User: Which surface of the target does this minibinder cover? The target is thiamine-phosphate synthase from Oxalobacteraceae, perhaps one domain of it.
Target sequence: MPVCLNEALLKKDEESMKGLYIVTPDWDDTAKMVEVTEKALKGGAEIVQYRHKTAGPQLRLEQAKALQAVCKKYNKPFIINDYVDLCLELDADGIHVGGMDAPVKKVRAAVGPDKIVGASCYGDLNLARSATHDGATYVAFGGFYPSRVKKYPVTTPLDIVSEWKKEQPDMPVCVIGGMDVEKGAPLVAKGAEMVAVVSGVYFQDDPEAAAREFVKLFK
Starting binder: SEEARIALAFQALLVLYELSGGNEEAAIRELEEKFNALDPEVRRQIEEARREFRAAMGLPPLQ

Predicted complex (target, then binder):
Amino acid sequence: MPVCLNEALLKKDEESMKGLYIVTPDWDDTAKMVEVTEKALKGGAEIVQYRHKTAGPQLRLEQAKALQAVCKKYNKPFIINDYVDLCLELDADGIHVGGMDAPVKKVRAAVGPDKIVGASCYGDLNLARSATHDGATYVAFGGFYPSRVKKYPVTTPLDIVSEWKKEQPDMPVCVIGGMDVEKGAPLVAKGAEMVAVVSGVYFQDDPEAAAREFVKLFK
Amino acid sequence: SEEARIALAFQALLVLYELSGGNEEAAIRELEEKFNALDPEVRRQIEEARREFRAAMGLPPLQ
């Protein structure tokens, strides 16, 4: 097989799934969600996920359409959380599914071979192995930092990232859970390609500046 | 195993808390939906983790 072809394909996939990954909060105000998302894109966010766990179908479609338009303006991937039907209706760039919600294999079959499929694996390498085998484009690990909890029963060890990259060097890794730049840095050093953030960008007074700080992790 | 499922639940709760924008009740509801087939002992430990999580985050105790 030609080395140049394989290298180009791997390089393209890795570059498209790398950087600051922002995930929307459960906001009902579409204009605010769009405004803050655009500021974060100006600051250098590379991937956007639409997520809203309590929105009804009409609001969900309204918000997803509006965010997709902003992502197209900035030429950045737009990911739908959970809803395969919505991903297909909008022809979004991809879908993200949580843990045990739906088998990655079924999601891949439904969206086709070309869309991005992300899978939440939390702290479980077996979930990551299954998701990879079943057609995920990237896996997500989280639960690293117990926030202000002095003694949390179980957290995810940071080394899951480096252990995974040794096992599957070509499978992009996203890390999530209470991220700020200080907490993201050791995970990126261990090989994480993406850092996913909700509050560290969307709840900041200056989302553009917040995004710029996260972008420094990936230079 | 039961231990692995319990560990997964604790790890998932931290992720769901971030995804909910710091809404503990929404995070717990989503956790329960994802883990709804748990046996009584696993469910009891998750309820204990919920109580500990609320206390550690400075949230009011459950009623």
């Amino acid at each position: 097989m030609p080395v140049c072809l394989n290298e180009a394909l791997l390089k393209k996939d890795e570059e498209s799934m790398k950087g600051l990954y922002i995930v929307t909060p459960d906001w009902d105000d579409t204009a605010k969600m769009v405004e803050v998302t655009e500021k974060a894109l100006k600051g250098g966010a590379e991937i956007v996920q639409y997520r809203h766990k309590t929105a009804g179908p009409q609001l969900r479609l309204e918000q997803a359409k509006a965010l997709q338009a902003v992502c197209k303006k900035y030429n950045k991937p737009f990911i739908i959380n959970d809803y395969v039907d919505l991903c297909l209706e909008l022809d979004a760039d991809g879908i993200h599914v949580g843990g045990m919600d739906a088998p990655v294999k079924k999601v891949r079959a439904a969206v086709g071979p070309d869309k991005i499929v992300g899978a939440s694996c939390y702290g479980d390498l077996n979930l990551a192995r299954s998701a990879t085998h079943d057609g995920a484009t990237y896996v997500a690990f989280g639960g690293f930092y117990p926030s202000r909890v002095k003694k949390y029963p179980v957290t995810t060890p940071l080394d899951i990232v480096s252990e995974w990259k040794k096992e599957q060097p070509d499978m992009p890794v996203c890390v999530i859970g209470g991220m700020d730049v200080e907490k993201g840095a050791p995970l990126v050093a261990k090989g994480a390609e993406m850092v996913a953030v909700v509050s560290g960008v969307y709840f900041q007074d200056d989302p553009e500046a917040a995004a710029r700080e996260f972008v420094k992790l990936f230079k | 195993s039961e231990e692995a499922r319990i560990a997964l639940a604790f790890q998932a709760l931290l992720v769901l808390y971030e995804l909910s924008g710091g809404n503990e009740e929404a995070a717990i509801r989503e956790l329960e939906e994802k883990f709804n087939a748990l046996d009584p002992e696993v469910r009891r430990q998750i309820e204990e983790a919920r109580r500990e999580f609320r206390a550690a985050m400075g949230l009011p105790p459950l009623q």

Advisor: It covers a patch built mostly of loops: Y122 and its neighbours, the stretch from G142 to T156, the glycines G177 and G178, and V198 to F203. At one edge lie two basic residues, R51 and K53, with acidic D82 and D101 nearby. The binder's helix 1 crosses most of this, with L8, F10, L14 and V15 against the target. The side chain of E18 hydrogen-bonds to the backbone of V198 and S199. On helix 2, E30 forms salt bridges with R51 and K53, and K34 forms one with D101. All of this is modelled: every structure is computed, and every verdict on binding is a forecast from scoring the modelled interface, not a measurement.

User: Take a mutant with two substitutions, L8→F on helix 1 and E30→R on helix 2. How does it compare with the start?

Advisor: It is a far poorer predicted binder, so the start remains the best design so far. L8 touches the target's M100, Y122 and L127, while E30 pairs with R51 and K53. The mutant has no reliable pose, so its new contacts can't be read. Arginine would probably repel those two basic residues, but the pair doesn't show how much L8→F contributes.

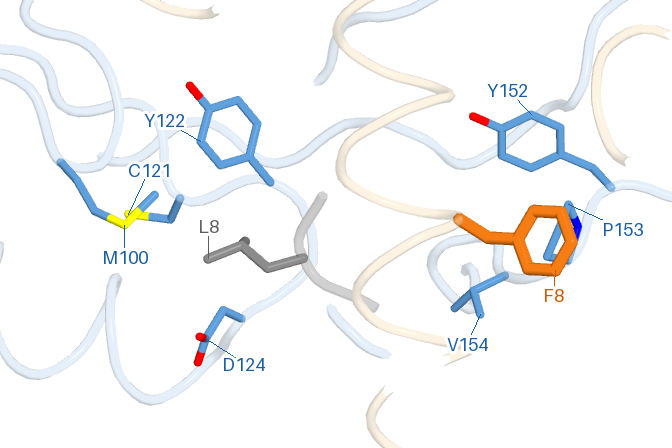
L8→F, laid onto the earlier design's pose, with the old side chain gray, the new one orange and target residues such as M100, Y122 and Y152 blue. In every panel, a dashed line is a polar contact in that particular model; only those that persist from model to model count as bonds in the text.

User: What if E30→K is the only substitution?

Advisor: This mutant also falls far behind in the prediction, and the start stays in place. Here the substitution stands alone, so the loss belongs to it. Glutamate's salt bridges with the target's R51 and K53 can't be made by lysine, whose positive charge likely repels them. The model settles on no dependable pose.

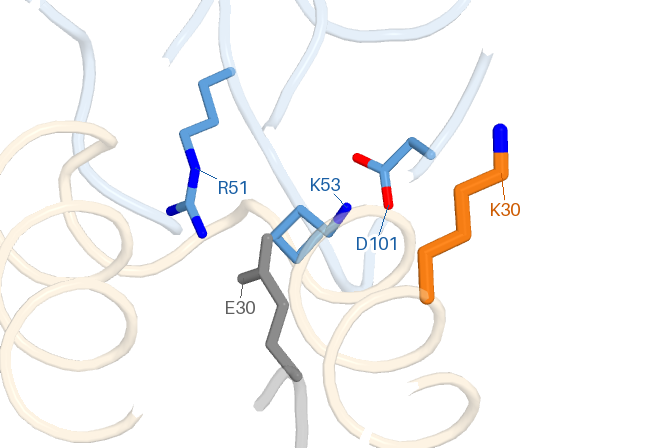
E30→K, laid onto the earlier design's pose, near the target's R51, K53 and D101.

User: Now the far end of helix 1: E18→L together with L19→I.

Advisor: The double mutant is a far poorer predicted binder and is not carried forward. E18 touches I176, G177 and V198 and hydrogen-bonds to the backbone of V198 and S199. L19 lies on R51 and I176, and its own backbone hydrogen-bonds to R51. Leucine at 18 can't make the side-chain hydrogen bonds, a plausible part of the loss, though the two substitutions aren't separated and the pose is unreliable.

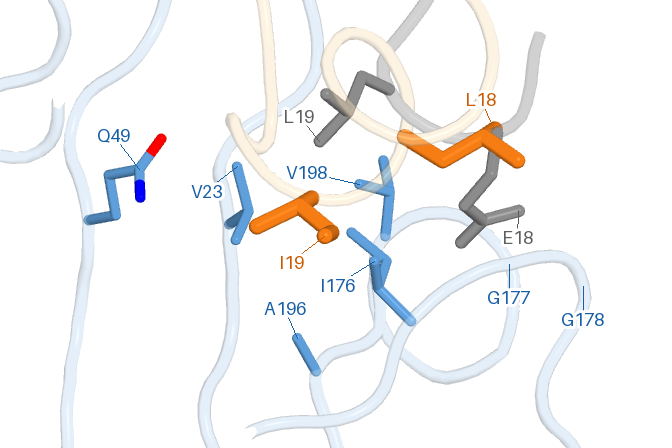
E18→L and L19→I, laid onto the earlier design's pose, near the target's I176, G177, G178 and V198.

User: And V15→S on helix 1 with G21→R in the loop that follows?

Advisor: It comes out far behind in the prediction, leaving the start as the best design so far. V15 fills a spot against the target's Y122, G142 and I176, and G21 only grazes F203. Serine is smaller and more polar, so it probably fills that spot less well. No trustworthy pose emerges, and the share due to G21→R is unknown.

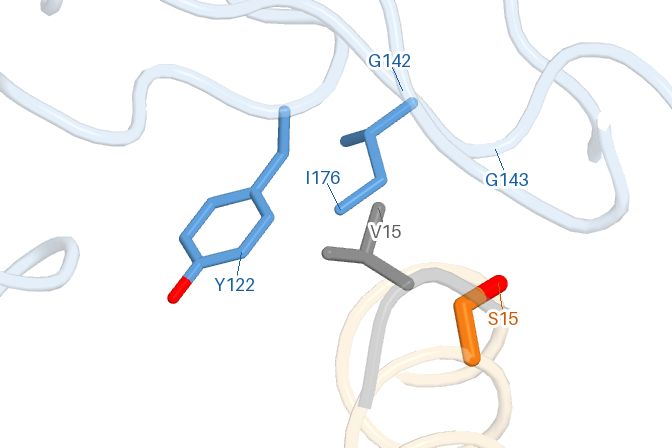
V15→S, laid onto the earlier design's pose, near the target's Y122, G142, G143 and I176.

User: Try G21→Q instead, paired with A37→G in the loop after helix 2.

Advisor: This mutant is a better predicted binder than the start and becomes the best design so far. Q21 now rests on the target's F203, where glycine has no side chain to offer. Position 37 has no lasting target contact before or after. Elsewhere R5 gains M100 and L14's backbone gains a hydrogen bond to Y152, while V15 loses I176 and K34 loses its salt bridge with D101. The added reach at 21 may help, but the pair shares the credit.

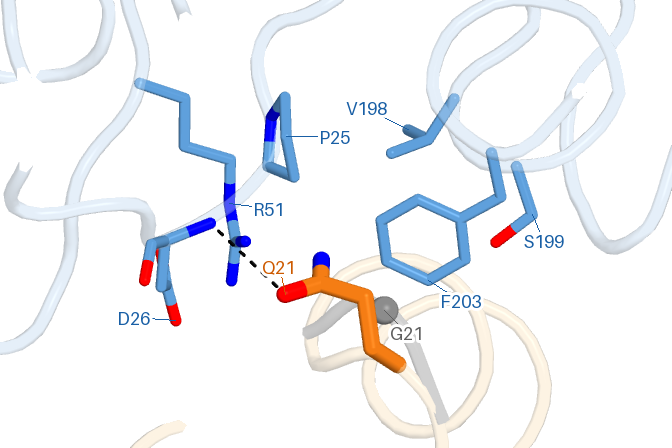
G21→Q near the target's F203, R51, V198 and S199.

User: On that background, what do E30→Q on helix 2 and F53→M on helix 3 do together?

Advisor: The prediction puts this mutant about level with the best design so far, which is kept. Q30 gives up the salt bridges but keeps a hydrogen bond to the target's R51 and its contact with K53. It also removes a negative charge that sat close to D82, which may offset part of the loss. M53 still touches V149 but leaves R148. Several helix 1 contacts shift too, some gained and some lost.

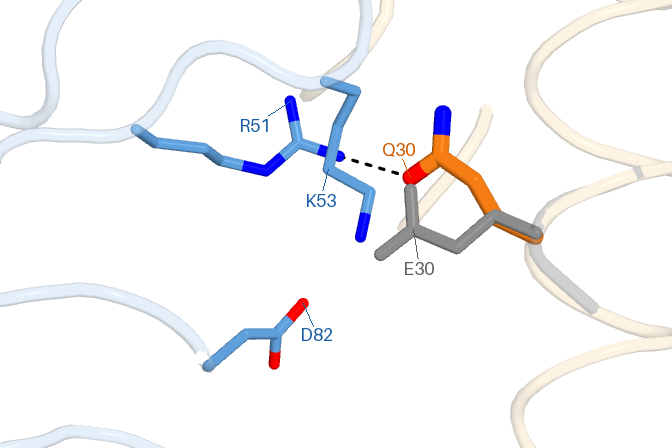
E30→Q near the target's R51, K53 and D82.

User: What about E30→Q with L13→S on helix 1?

Advisor: That mutant is a far poorer predicted binder, and the best design so far stands. L13 has only a light touch on the target's Y152, and the mutant has no firm pose to compare. Since E30→Q held level in other company, suspicion falls on the swap of a greasy leucine for a small polar serine, but that is an inference; the contacts themselves don't explain so large a drop.

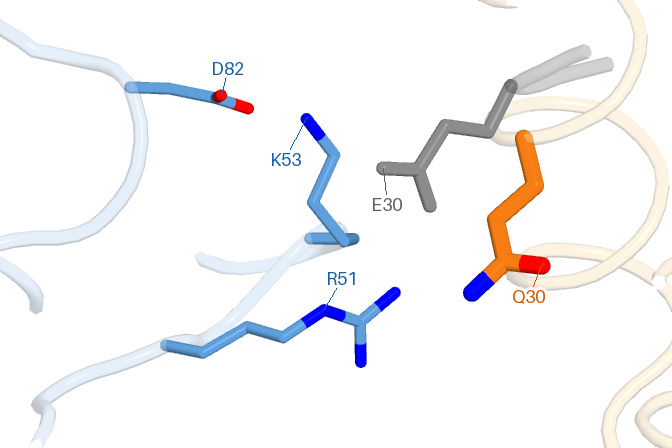
E30→Q, laid onto the earlier design's pose, near the target's R51, K53 and D82.

User: Consider Y17→F on helix 1 and E25→A on helix 2.

Advisor: There is practically no change in predicted binding, so this mutant doesn't replace the best design so far. Y17 brushes the target's S147, and F17 rests on R148 instead. Position 25 has no lasting contact either way. V15 regains I176 while L14's backbone loses its hydrogen bond to Y152. Both positions seem marginal to the interface, which would fit the flat result.

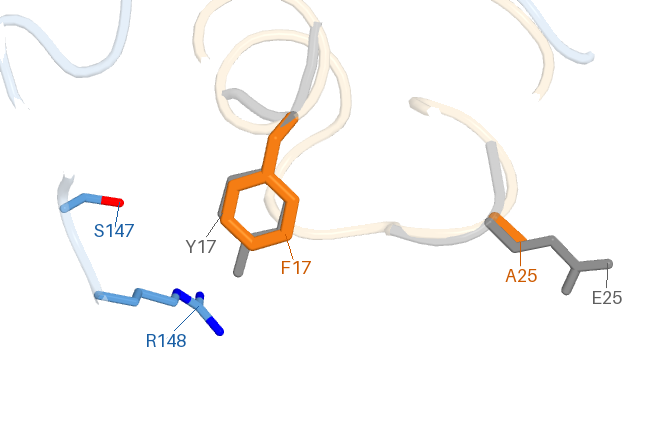
Y17→F and E25→A, with the target's S147 and R148.

User: And A12→Q alone, in the middle of helix 1?

Advisor: It drops far behind in the prediction and is set aside. Both alanine and glutamine touch the target's Y122, so the damage shows elsewhere: R5 loses M100, and F10 loses P153 and its backbone hydrogen bond to Y152. A larger polar side chain may push the helix out of its best fit.

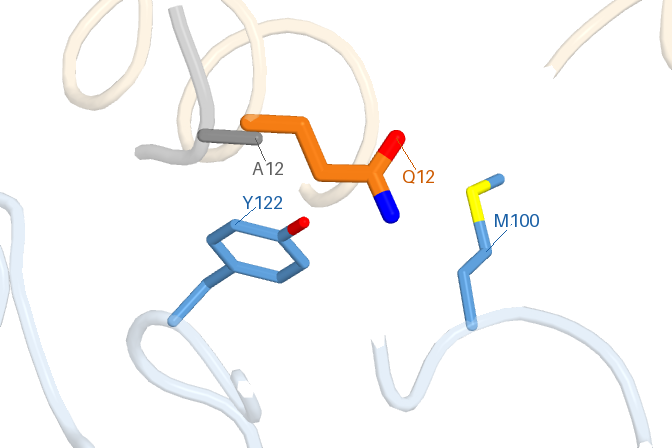
A12→Q near the target's M100 and Y122.

User: Back to the loop, then: Q21→E, with nothing else altered.

Advisor: This mutant comes out ahead in the prediction and is the new best design so far. E21 keeps the contact with the target's F203, so that contact doesn't explain the gain. Nearby on helix 1, F10 trades Y152 for V154 and T155, and the side chain of Q11 gains a hydrogen bond to V154's backbone. Those shifts may contribute, but the cause stays open.

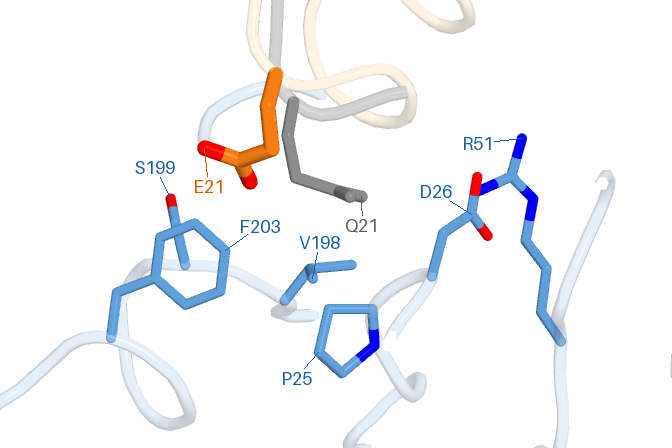
Q21→E near the target's F203, R51, V198 and S199.

User: Does Q11→L, again a single substitution, matter?

Advisor: Greatly: it is a far poorer predicted binder, and the version with Q11 is kept. The side chain of Q11 hydrogen-bonds to the backbone of the target's G123 and V154 and touches T155. Leucine is similar in size but can't form those hydrogen bonds, the likely reason for the fall. The model offers no reliable pose for it.

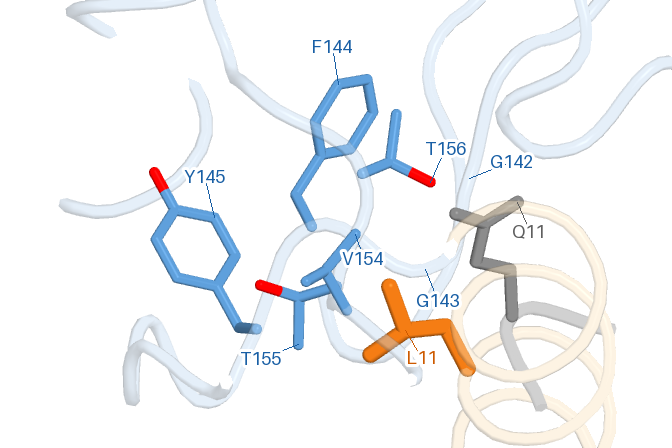
Q11→L, laid onto the earlier design's pose, near the target's G142, V154 and T155.

User: How does V15→M with E21→I fare?

Advisor: It ranks far behind as a predicted binder, and the best design so far is unchanged. V15 sits against the target's Y122, G142 and I176, and E21 against F203. The longer methionine may not fit where valine does, but isoleucine also removes the charge at 21, and without a sound pose the two can't be told apart.

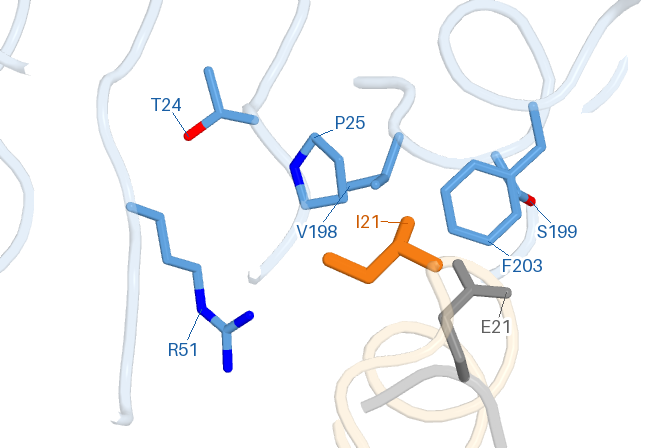
E21→I, laid onto the earlier design's pose, near the target's F203, R51 and V198.

User: Next, A7→P on helix 1 and K34→R on helix 2.

Advisor: The mutant is a poorer predicted binder, though not drastically so, and isn't carried forward. P7 makes a fuller contact with the target's V154 than A7 does. K34 has a salt bridge with D82 and touches G99. R34 keeps neither, despite having the same charge, and its backbone hydrogen bond moves from M100 to D101. The lost salt bridge may matter, but proline inside a helix is also a risk.

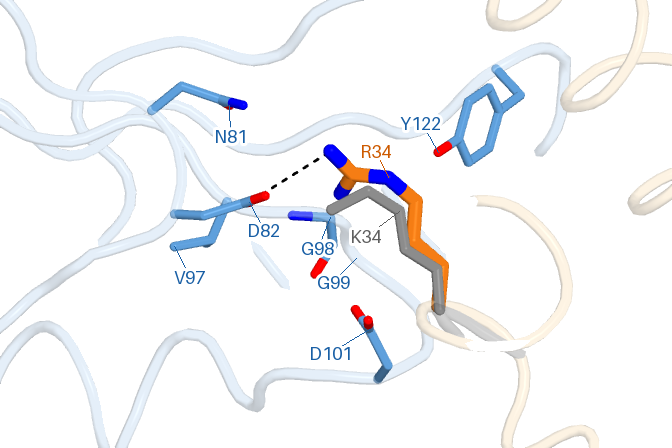
K34→R near the target's D82, G98, G99 and D101.

User: What of E3→R at the start of helix 1 with F35→W on helix 2?

Advisor: This one is a far poorer predicted binder, so the best design so far remains. E3 has no lasting target contact, while F35 touches G99 and Y122. Tryptophan may be too bulky there, but the pose is unreliable and the charge reversal at 3 is an alternative suspect.

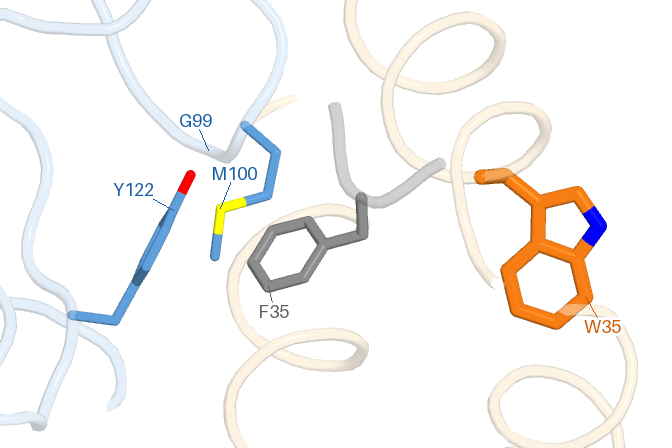
F35→W, laid onto the earlier design's pose, near the target's G99, M100 and Y122.

User: Then E18→D on helix 1 with F35→L on helix 2?

Advisor: The pair is a better predicted binder and becomes the best design so far. D18 stays on the target's G177 and G178, and its side chain adds a hydrogen bond to G178's backbone. L35 gives up G99 and Y122 for a faint touch on M100. The new hydrogen bond is a reasonable explanation, but the substitutions came together, so neither earns the credit alone.

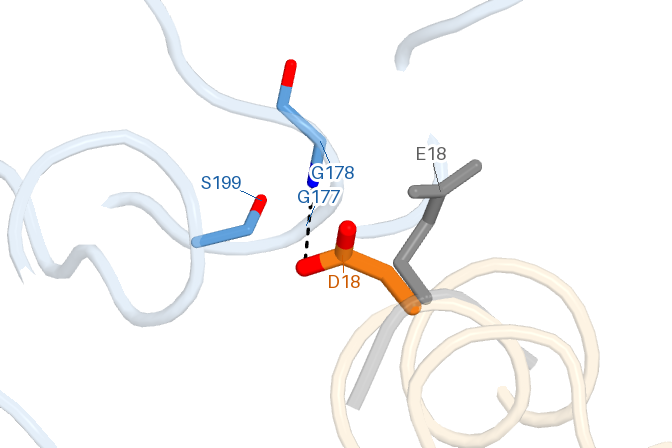
E18→D near the target's G177, G178 and S199.

User: Starting from there, L14→F on helix 1 and L35→V on helix 2?

Advisor: It falls far behind in the prediction and is dropped. F14 leaves the target's G143 for P146, and V35 rests more fully on M100. Meanwhile F10 and Q11 both lose T155, and K34 loses its backbone hydrogen bond with M100. The bulkier ring at 14 may disturb helix 1, though the pair leaves this unproven.

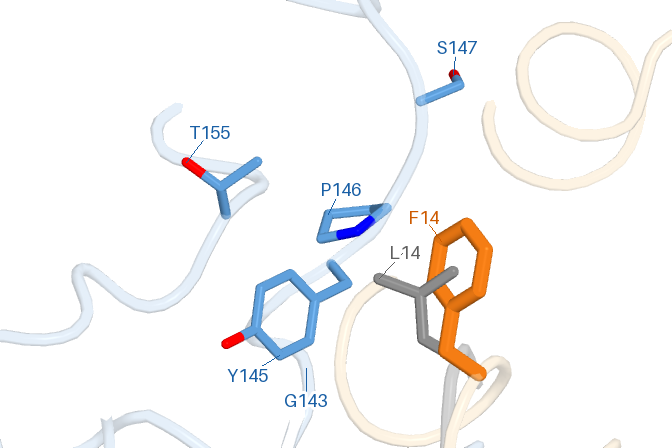
L14→F near the target's G143, P146 and T155.

User: And E30→H on helix 2 with E52→Q on helix 3?

Advisor: Predicted binding is far poorer, and the best design so far holds. H30 still touches the target's K53 but loses the salt bridges with R51 and K53. Q52 loses its salt bridge with R148 and moves from P153 to Y152. Removing two negative charges that face basic residues probably hurts, though the share of each is unknown.

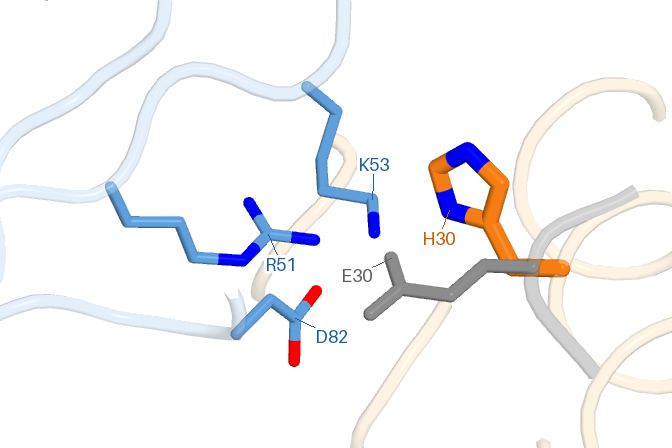
E30→H near the target's R51, K53 and D82.

User: What about L8→Q with E52→I?

Advisor: This mutant is a poorer predicted binder, so it doesn't displace the best design so far. Q8 gains a hydrogen bond to the target's D124 but gives up Y122 and L127. I52 loses the salt bridge with R148 and only skims Y152 and V154, and E33 loses its salt bridge with K53. One new polar contact probably doesn't repay these losses.

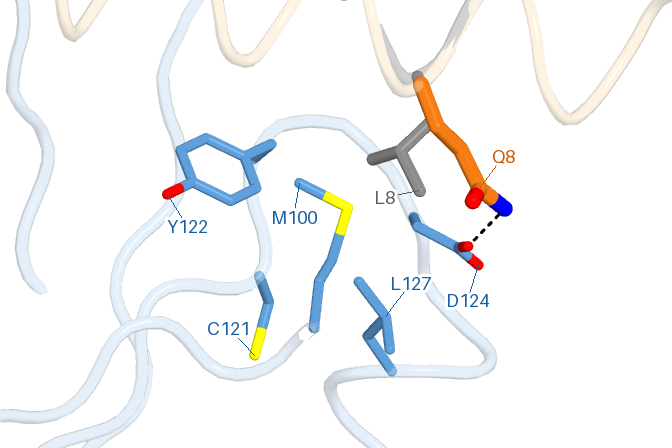
L8→Q near the target's Y122, D124 and L127.

User: Which design stands at the end, and how far has it come?

Advisor: The mutant with E18→D and F35→L is the overall best. Relative to the start it carries E18→D, G21→E, F35→L and A37→G, and it is a far better predicted binder.
Final binder: SEEARIALAFQALLVLYDLSEGNEEAAIRELEEKLNGLDPEVRRQIEEARREFRAAMGLPPLQ

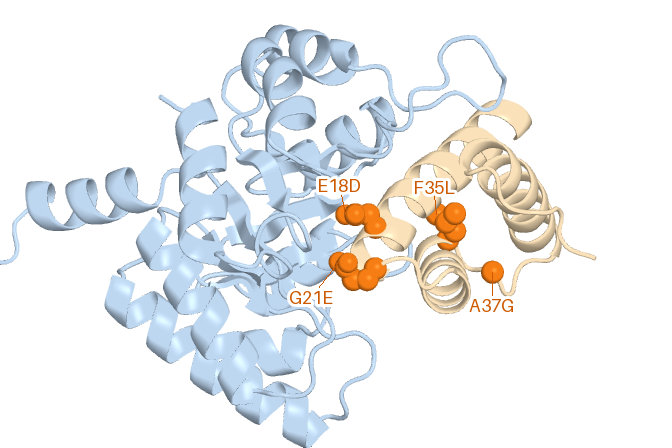
The whole final complex, with the target pale blue, the binder pale orange and the side chains that differ from the start shown as orange spheres.

User: So what does this target want from a binder?

Advisor: The predictions favor a helix 1 that is greasy where it meets the loops and polar at chosen points. Q11 should keep its hydrogen-bonding side chain, and position 12 should stay small; single substitutions support both. L8, L14 and V15 look best as medium-sized greasy residues, since the larger or more polar replacements tried all fall behind, though always alongside a second substitution. At 18, a short acid suits the glycine loop at G177 and G178, while leucine came with a large loss; both were tested in pairs.

At 21, a side chain that reaches F203 is favored, and glutamate beats glutamine on its own. Facing R51 and K53, position 30 wants a negative charge: lysine alone is badly predicted, and glutamine held level in one pairing but not in another. E52 opposite R148 and K34 near D82 also look worth keeping, with less certainty. At 35, leucine appears in the best design, while tryptophan and valine came with large losses, again in pairs. F10, L19 and E33 make contacts too, but F10 and E33 were never varied, and L19 only alongside E18. Above all, avoid positive charge facing R51 and K53, bulk at 12, and greasy replacements for Q11.